# Design review: a minibinder for a bacterial L,D-TPase catalytic domain-containing protein

Target, a bacterial L,D-TPase catalytic domain-containing protein: MDALAYINNILNQDDIYAGQVLVIPPLDLVVPTPDPDKVVNKLILVVLDEQKVYVYGNGELLKEFVVSSGTSKHPTVTGTYQIYVKLEWTTMSGPGYYLENVPHTMYFFKGYGLHGTYWHNNFGTPMSHGCVNLSLPDAETLYDWAEVGTTVRIVQSRDDL

Starting binder: NNYEFFLNIIKNGTPDQKRDARLLLEAQREIDKEFEEVKDKISDEEMEEMEEEAMKRIQKVMKENGIKMPQSLSYYLQQLR

Co-folded model of the target and the binder:
């Protein structure tokens, strides 16, 4: 087990207790073993003025993605939500659109979700009807990591955190 | 990004998958060029209408050519083997 990775996991969890370090290195370096079961606090942070999603596990930034969220006409709704359903593909419809086979969809509030986007590659510009559009590979990465119950926090600016 | 996703299929896919990925990539490039030409000049309502049209154009390409949407690069490429 990589002792350096274990120390980083402990420091990022704010949960350090006595006797946790079992490795005794020859040069006074004590490097505990990572515990993957301790990634229990998952956060998807959407920062609308940046058009970015930040992915945190136990307070550690794991990945960031450039996205396209809703326009000012149909804004992506700020707030704190939880993913309530994940679908490998779904049909999305509404006024003016009908989309079959939308991949890697994670709904967090009513019909709002994060999903793969096969119809454009203009990420970084608000252009959706309120959902968070990810590229196909970014949506796969996020979908494979996220769970039902994962927190989705959506803010207009980092100043609102 | 989506371009790298489709280019990987074009490099590694079956002849049918390569054909499908080329059609989708070409359509997406045309759509993206149209957005880039106007994005600083149009309203949010017009931007949404252009996204709606992009959705329709890609769906039409898929329907007319019998294309199934590739969901995952790893899953899709695994099916090639």
């Amino acid at each position: 087990m990589d002792a350096l990775a274990y120390i980083n996991n402990i420091l990022n969890q704010d949960d350090i207790y006595a006797g946790q370090v079992l490795v005794i290195p020859p040069l006074d370096l004590v490097v505990p073993t990572p515990d993957p079961d301790k990634v229990v606090n998952k956060l998807i942070l959407v920062v609308l003025d940046e058009q970015k999603v930040y992915v945190y596990g136990n307070g550690e930034l794991l990945k960031e993605f450039v996205v396209s969220s809703g326009t000012s006409k149909h804004p992506t709704v700020t707030g704190t939500y939880q993913i309530y359903v994940k679908l490998e593909w779904t049909t999305m419809s509404g006024p003016g659109y009908y989309l079959e086979n939308v991949p890697h969809t994670m709904y967090f509030f009513k019909g709002y979700g994060l999903h793969g986007t096969y119809w454009h590659n203009n990420f970084g510009t608000p252009m959706s009807h309120g959902c968070v559009n990810l590229s196909l590979p970014d949506a796969e990465t996020l979908y494979d990591w996220a769970e039902v119950g994962t927190t989705v926090r959506i803010v207009q600016s980092r100043d609102d955190l | 990004n989506n371009y790298e996703f489709f280019l990987n299929i074009i490099k590694n896919g079956t002849p049918d998958q390569k054909r499908d990925a080329r059609l989708l990539l070409e359509a997406q490039r045309e759509i993206d060029k149209e957005f880039e030409e106007v994005k600083d000049k149009i309203s949010d309502e017009e931007m949404e209408e252009m996204e709606e049209e992009a959705m329709k154009r890609i769906q039409k390409v898929m329907k007319e050519n019998g294309i199934k949407m590739p969901q995952s690069l790893s899953y899709y490429l695994q099916q090639l083997r």

All structures here are modeled, and every binding outcome is a prediction drawn from them, not a measurement.

1. The first mutant has histidine in place of the binder's Phe35 and lysine in place of Glu51. Phe35 rests against target Asn122 and Met127, while Glu51 hydrogen-bonds to target Trp119, His129 and Asn133. The predicted effect on binding is unfavorable, so the starting design remains the parent. His35 only grazes Asn122, and Lys51 keeps a contact with Met127 but no hydrogen bonds. Lysine cannot accept bonds as a carboxylate does, which may explain part of the loss.

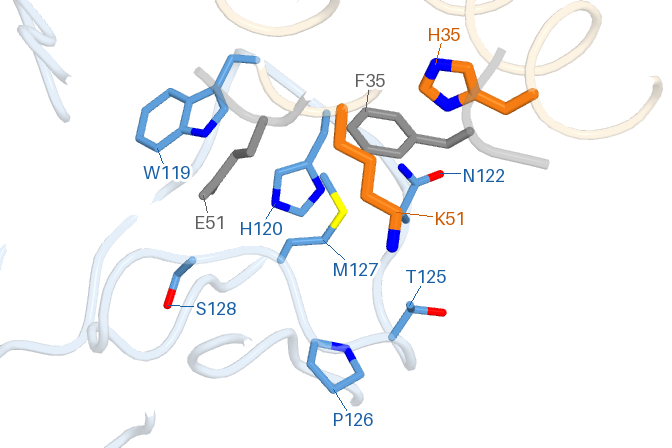
Lysine in place of Glu51 and histidine in place of Phe35 near target Trp119, Asn122 and Met127, with old side chains gray, new ones orange and target residues blue. Throughout, dashed lines are the polar contacts of just the one model drawn; the discussion ignores those that don't recur across predictions.

2. Arginine goes in place of Glu51, and leucine in place of Ala54, which skims target Trp119 from the same third helix. This binder is predicted to underperform the parent and is dropped. Arg51 bonds to target His129 and the Met127 backbone but misses Trp119 and Asn133, and Leu54 finds no lasting contact. The new bonds apparently do not make up for the old.

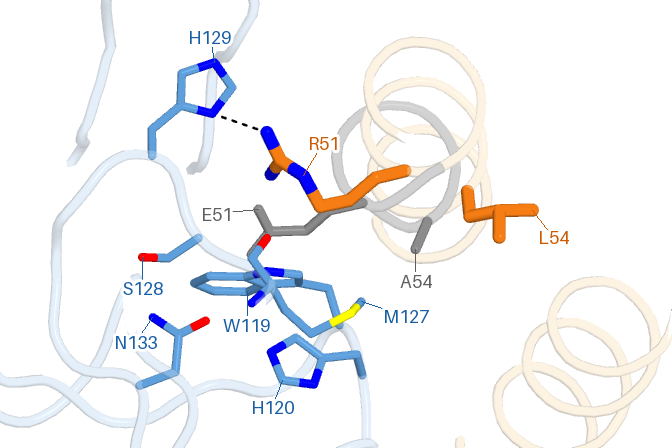
Arginine in place of Glu51 and leucine in place of Ala54, with target Trp119, Met127, His129 and Asn133.

3. Tryptophan in place of Phe35 enlarges the ring beside target Asn122 and Met127, and glutamine in place of Glu51 removes the charge facing Trp119, His129 and Asn133. The variant is predicted to bind more weakly than the parent, which stays. Trp35 keeps its neighbors and adds a bond to Asn122, but Gln51 merely touches target His120 and Met127. Since even this close analog loses the hydrogen bonds, the carboxylate itself probably matters.

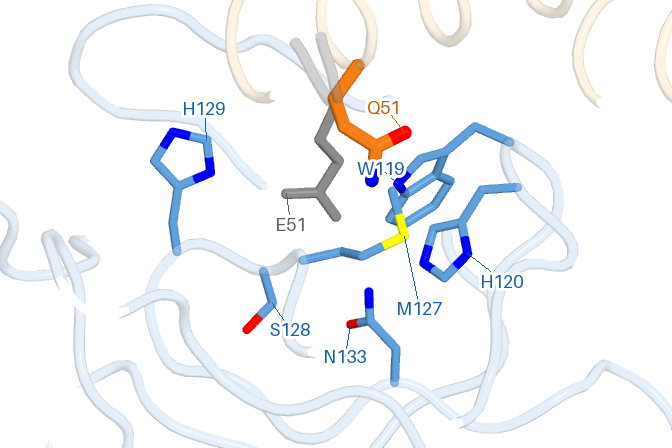
Glutamine in place of Glu51, with target Trp119, His120, Met127, His129 and Asn133.

4. This mutant has asparagine in place of Gln28 and lysine in place of Pro70. Gln28, in the second helix, bonds to the backbone of target Tyr118 and touches His120 and Asn121; Pro70, in the fourth, has no regular partner. With both built in, the target is expected to find a tighter partner, and the mutant becomes the parent. Asn28 bonds to the backbones of both Tyr118 and His120, suggesting that the shorter amide fits this loop better. Lys70 reaches target Trp89 and Asn101, so either replacement could be responsible.

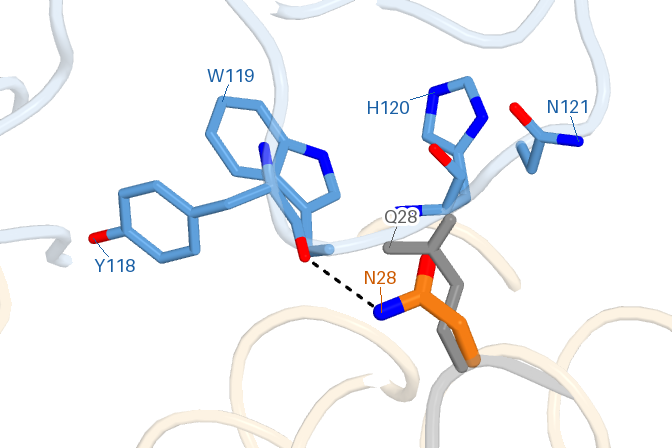
Asparagine in place of Gln28, with target Tyr118, Trp119, His120 and Asn121.

5. Asparagine goes in place of Glu36, which makes no consistent target contact, and arginine in place of Lys56, which brushes target Gly96. The modeled effect is favorable, and both are carried forward. Arg56 lies along target Gly96 and Tyr97 and bonds to the Pro95 backbone, while Asn36 only just reaches Asn122. The long guanidinium side chain, well suited to exposed backbone carbonyls, is the likelier contributor, though it is not tested alone.

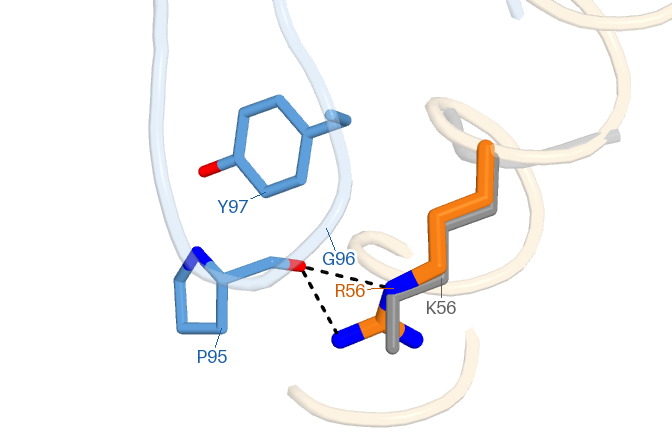
Arginine in place of Lys56, with target Pro95, Gly96 and Tyr97.

6. The fourth helix receives histidine in place of Lys70, which touches target Trp89 and Asn101, and phenylalanine in place of Leu73, which touches target Leu136. This binder is predicted to outbind the parent and succeeds it. His70 stays against Trp89 and bonds through its backbone to Asn101. Phe73 has no stable target contact, but the binder's Leu77 now meets target Trp89 and Pro103. The gain may come from how the whole helix settles.

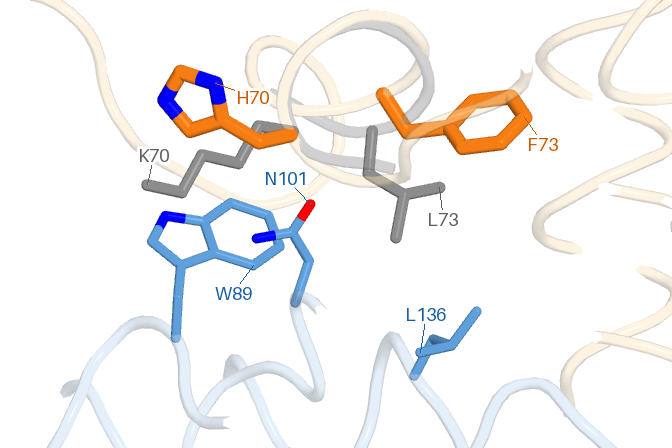
Histidine in place of Lys70 and phenylalanine in place of Leu73, with target Trp89, Asn101 and Leu136.

7. Serine goes in place of Met62, which lies against target Tyr118, and histidine in place of Tyr76, which grazes target Glu140. The variant is expected to show weaker binding than the parent and is set aside. His76 gains a hydrogen bond to Glu140, but Ser62 loses Tyr118, and the binder's Arg56 trades its Pro95 bond for one to Gly96. Nonpolar cover on the tyrosine may be worth more than the added polar contact.

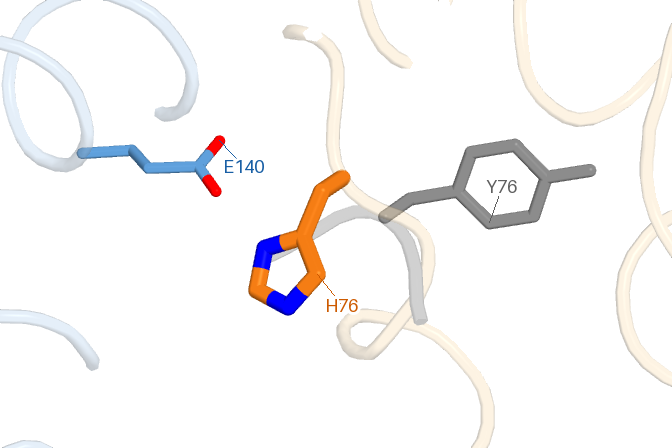
Histidine in place of Tyr76, with target Glu140.

8. This mutant carries phenylalanine in place of both Tyr3, which touches target Asn121, and Met55, which nestles among target Tyr97, Leu99 and Trp119. The target is expected to find it a looser partner, so the parent stands. Phe3 keeps its contact. Phe55 exchanges Tyr97 for Tyr98 and Tyr118, while the binder's Asn28 and Asp32 lose their bonds to the His120 and Asn121 backbones. A rigid ring may fit this patch less well than flexible methionine.

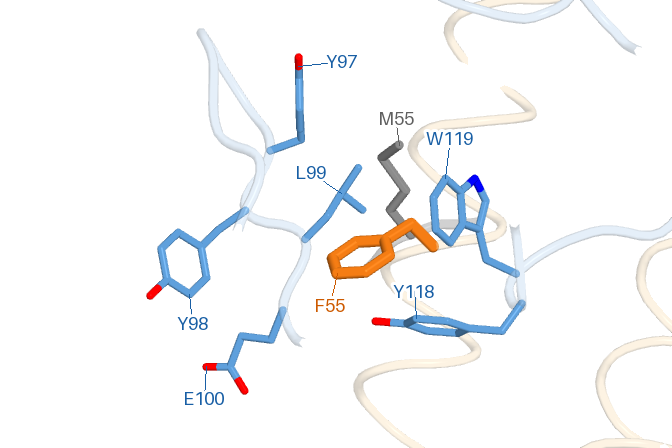
Phenylalanine in place of Met55, with target Tyr97, Tyr98, Leu99, Tyr118 and Trp119.

9. Tyrosine goes in place of Phe35, next to target Asn122 and Met127, and isoleucine in place of Gln59, which touches target Tyr97 and bonds to the Tyr98 backbone. The computed effect is unfavorable, and neither is kept. Tyr35 bonds to target Thr125 but leaves Met127. Ile59 touches Leu99 and has no polar group to hold Tyr98. Lost backbone bonds, including those from the binder's Asp32 and Asp44, plausibly outweigh the gains.

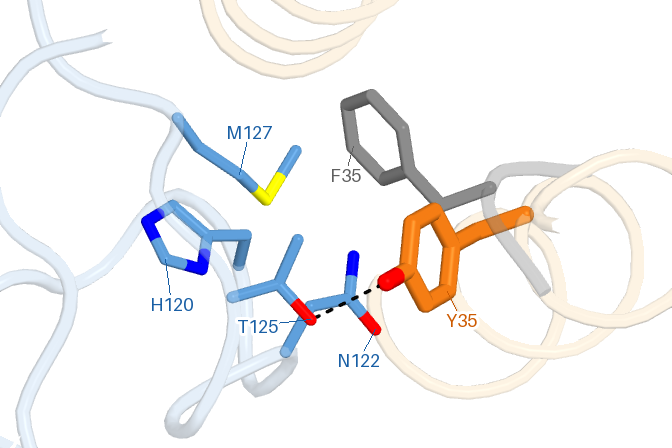
Tyrosine in place of Phe35, with target His120, Asn122, Thr125 and Met127.

10. Aspartate goes in place of Glu51, now bonded to target Trp119 and Asn133, and glutamate in place of Met55, beside target Tyr97, Leu99 and Trp119. This binder is predicted to fall far short of the parent, which is retained. Asp51 keeps the Trp119 bond but seems too short for Asn133. Glu55 loses Tyr97 and sets a charge against Leu99 and Trp119, where shedding its water is probably costly.

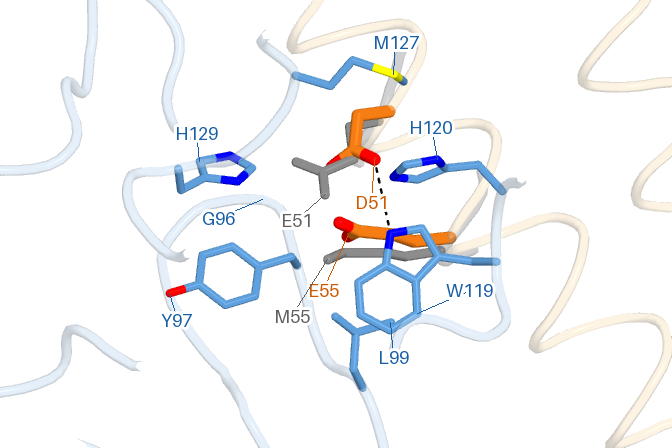
Aspartate in place of Glu51 and glutamate in place of Met55, with target Tyr97, Leu99, Trp119 and Met127.

11. The replacements are isoleucine in place of Phe5, which meets target Leu136 and Pro137, and tryptophan in place of Ile58, which meets target Tyr118 and Trp119. The variant is predicted to bind much more weakly and is discarded. Both new residues keep those partners, and Trp58 even bonds to the Trp119 backbone, so local contacts do not explain the drop. Its bulk may displace neighbors, since the binder's Asn28 loses its His120 bond.

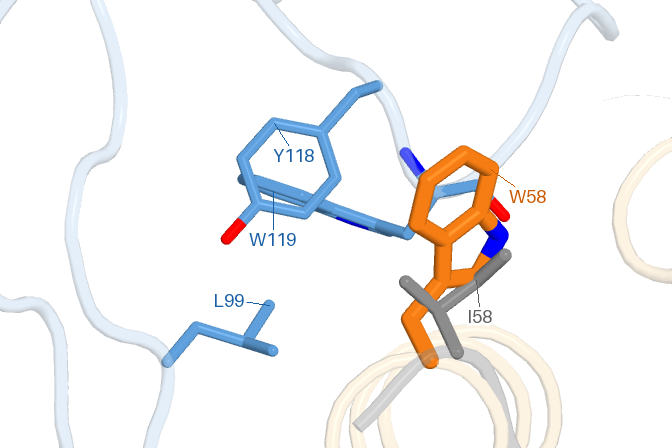
Tryptophan in place of Ile58, with target Leu99, Tyr118 and Trp119.

12. Threonine goes in place of Asp32, which bonds to the backbone of target Asn121, and phenylalanine in place of Glu51, the partner of target Trp119 and Asn133. The models make this a looser partner for the target, and the parent is unchanged. Thr32 bonds to Asn122 instead. Phe51 touches target Thr71, Met127, Ser128 and His129 without hydrogen bonding, and the binder's Asp44 slips from Thr71 and Ser72. Filling this site seems a poor substitute for satisfying its polar groups.

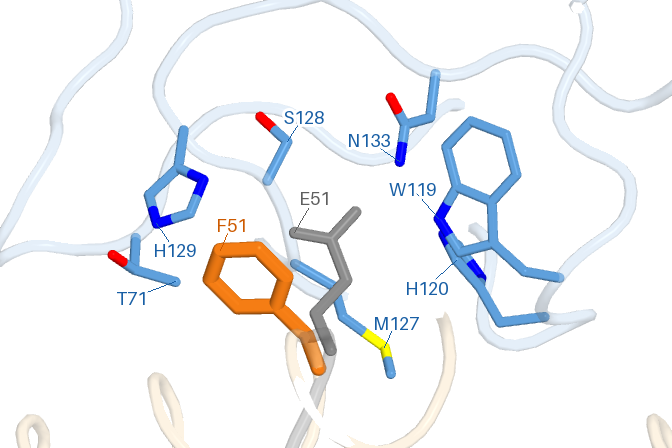
Phenylalanine in place of Glu51, with target Thr71, Trp119, Met127, Ser128, His129 and Asn133.

13. This mutant has phenylalanine in place of Asp44, which bonds to target Ser72, and glutamate in place of Arg56, which bonds to the backbone of target Pro95. The predicted effect is unfavorable, and the pair is dropped. Phe44 touches only Thr71, and Glu56 scarcely reaches Gly96. Neither can make its predecessor's hydrogen bonds, a likely reason for the decline.

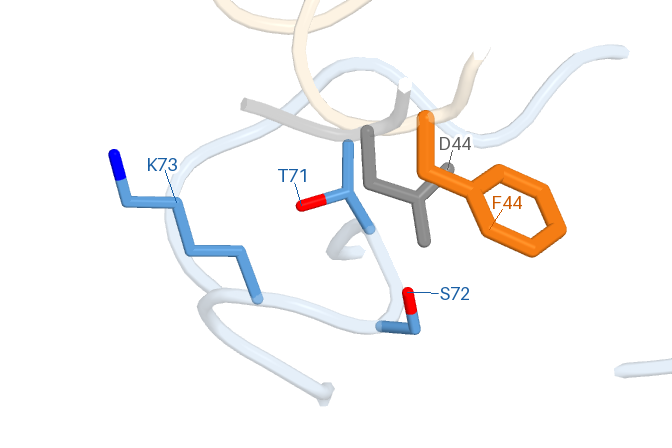
Phenylalanine in place of Asp44, with target Thr71, Ser72 and Lys73.

14. Tyrosine goes in place of Asn28, which holds the target's Tyr118 and His120 backbones, and threonine in place of Arg56, which spans target Pro95 to Tyr97. This binder is expected to underperform the parent by a wide margin and is not kept. Tyr28 adds contact with Trp119 but loses the His120 bond, and the binder's Asp32 leaves Asn121. Thr56 has no regular partner. The ring is probably too large for its site, and the threonine too short.

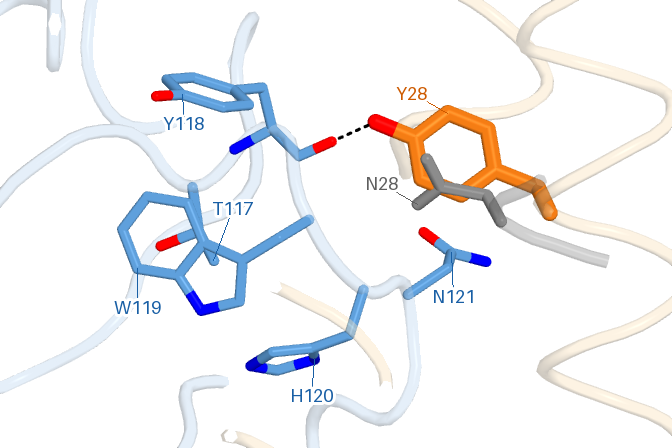
Tyrosine in place of Asn28, with target Tyr118, Trp119, His120 and Asn121.

15. Glutamine goes in place of Glu48, which bonds to target Thr71 and His74 and touches Lys73, and alanine in place of Met55, among target Tyr97, Leu99 and Trp119. The variant is predicted to show far weaker binding, so the parent stays. Gln48 keeps His74 and gains the Ser128 backbone but loses Thr71 and Lys73. Ala55 loses Tyr97, and the binder's Glu51 lets go of Asn133. Removing a charge near lysine and underfilling a nonpolar patch could both contribute.

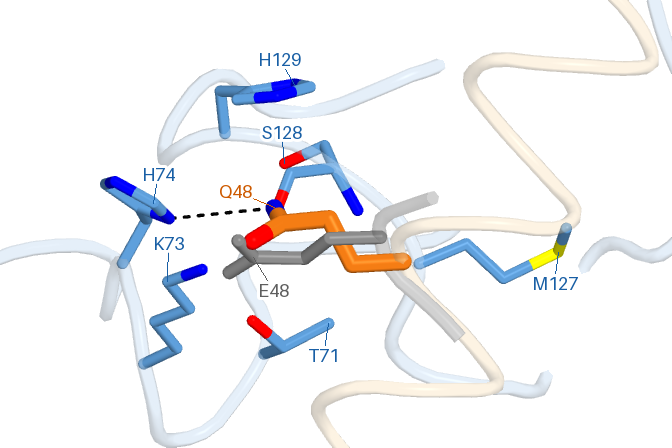
Glutamine in place of Glu48, with target Thr71, Lys73, His74, Ser128 and His129.

The best design overall is mutant 6, carrying Asn28, Asn36, Arg56, His70 and Phe73. It is predicted to bind far better than the starting design, with a confidently modeled interface.

Final binder: NNYEFFLNIIKNGTPDQKRDARLLLEANREIDKEFNEVKDKISDEEMEEMEEEAMRRIQKVMKENGIKMHQSFSYYLQQLR

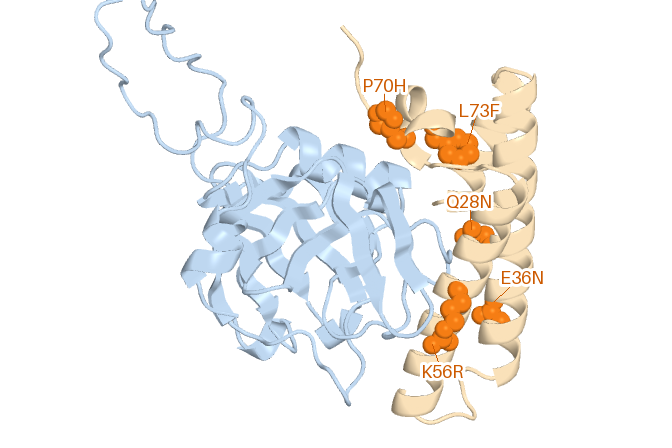
The whole final complex, with the target pale blue, the binder pale orange and side chains that differ from the start as orange spheres.

Because every replacement comes paired, preferences at single positions are inferences. The predictions favor a binder that grips the target's Tyr118 to Asn121 backbone with short polar side chains, Asn28 and Asp32, joined by the unvaried Asn2. They favor acids along the third helix: Asp44 at target Ser72, Glu48 at Thr71 and His74, and Glu51 at Trp119 and Asn133. The target's patch of Tyr97, Leu99, Tyr118 and Trp119 appears to want medium-sized nonpolar side chains, as in Met55, Ile58 and Met62, bordered by Arg56 and Gln59 bonding to target backbone. The binder's Phe35 suits target Met127, and its His70 and Leu77 suit Trp89.

The predictions weigh against replacing Glu51, putting large rings at binder positions 28, 55 or 58, shrinking or charging Met55, and shortening Arg56. A new hydrogen bond is no assurance of better predicted binding, especially when established ones are lost along the way.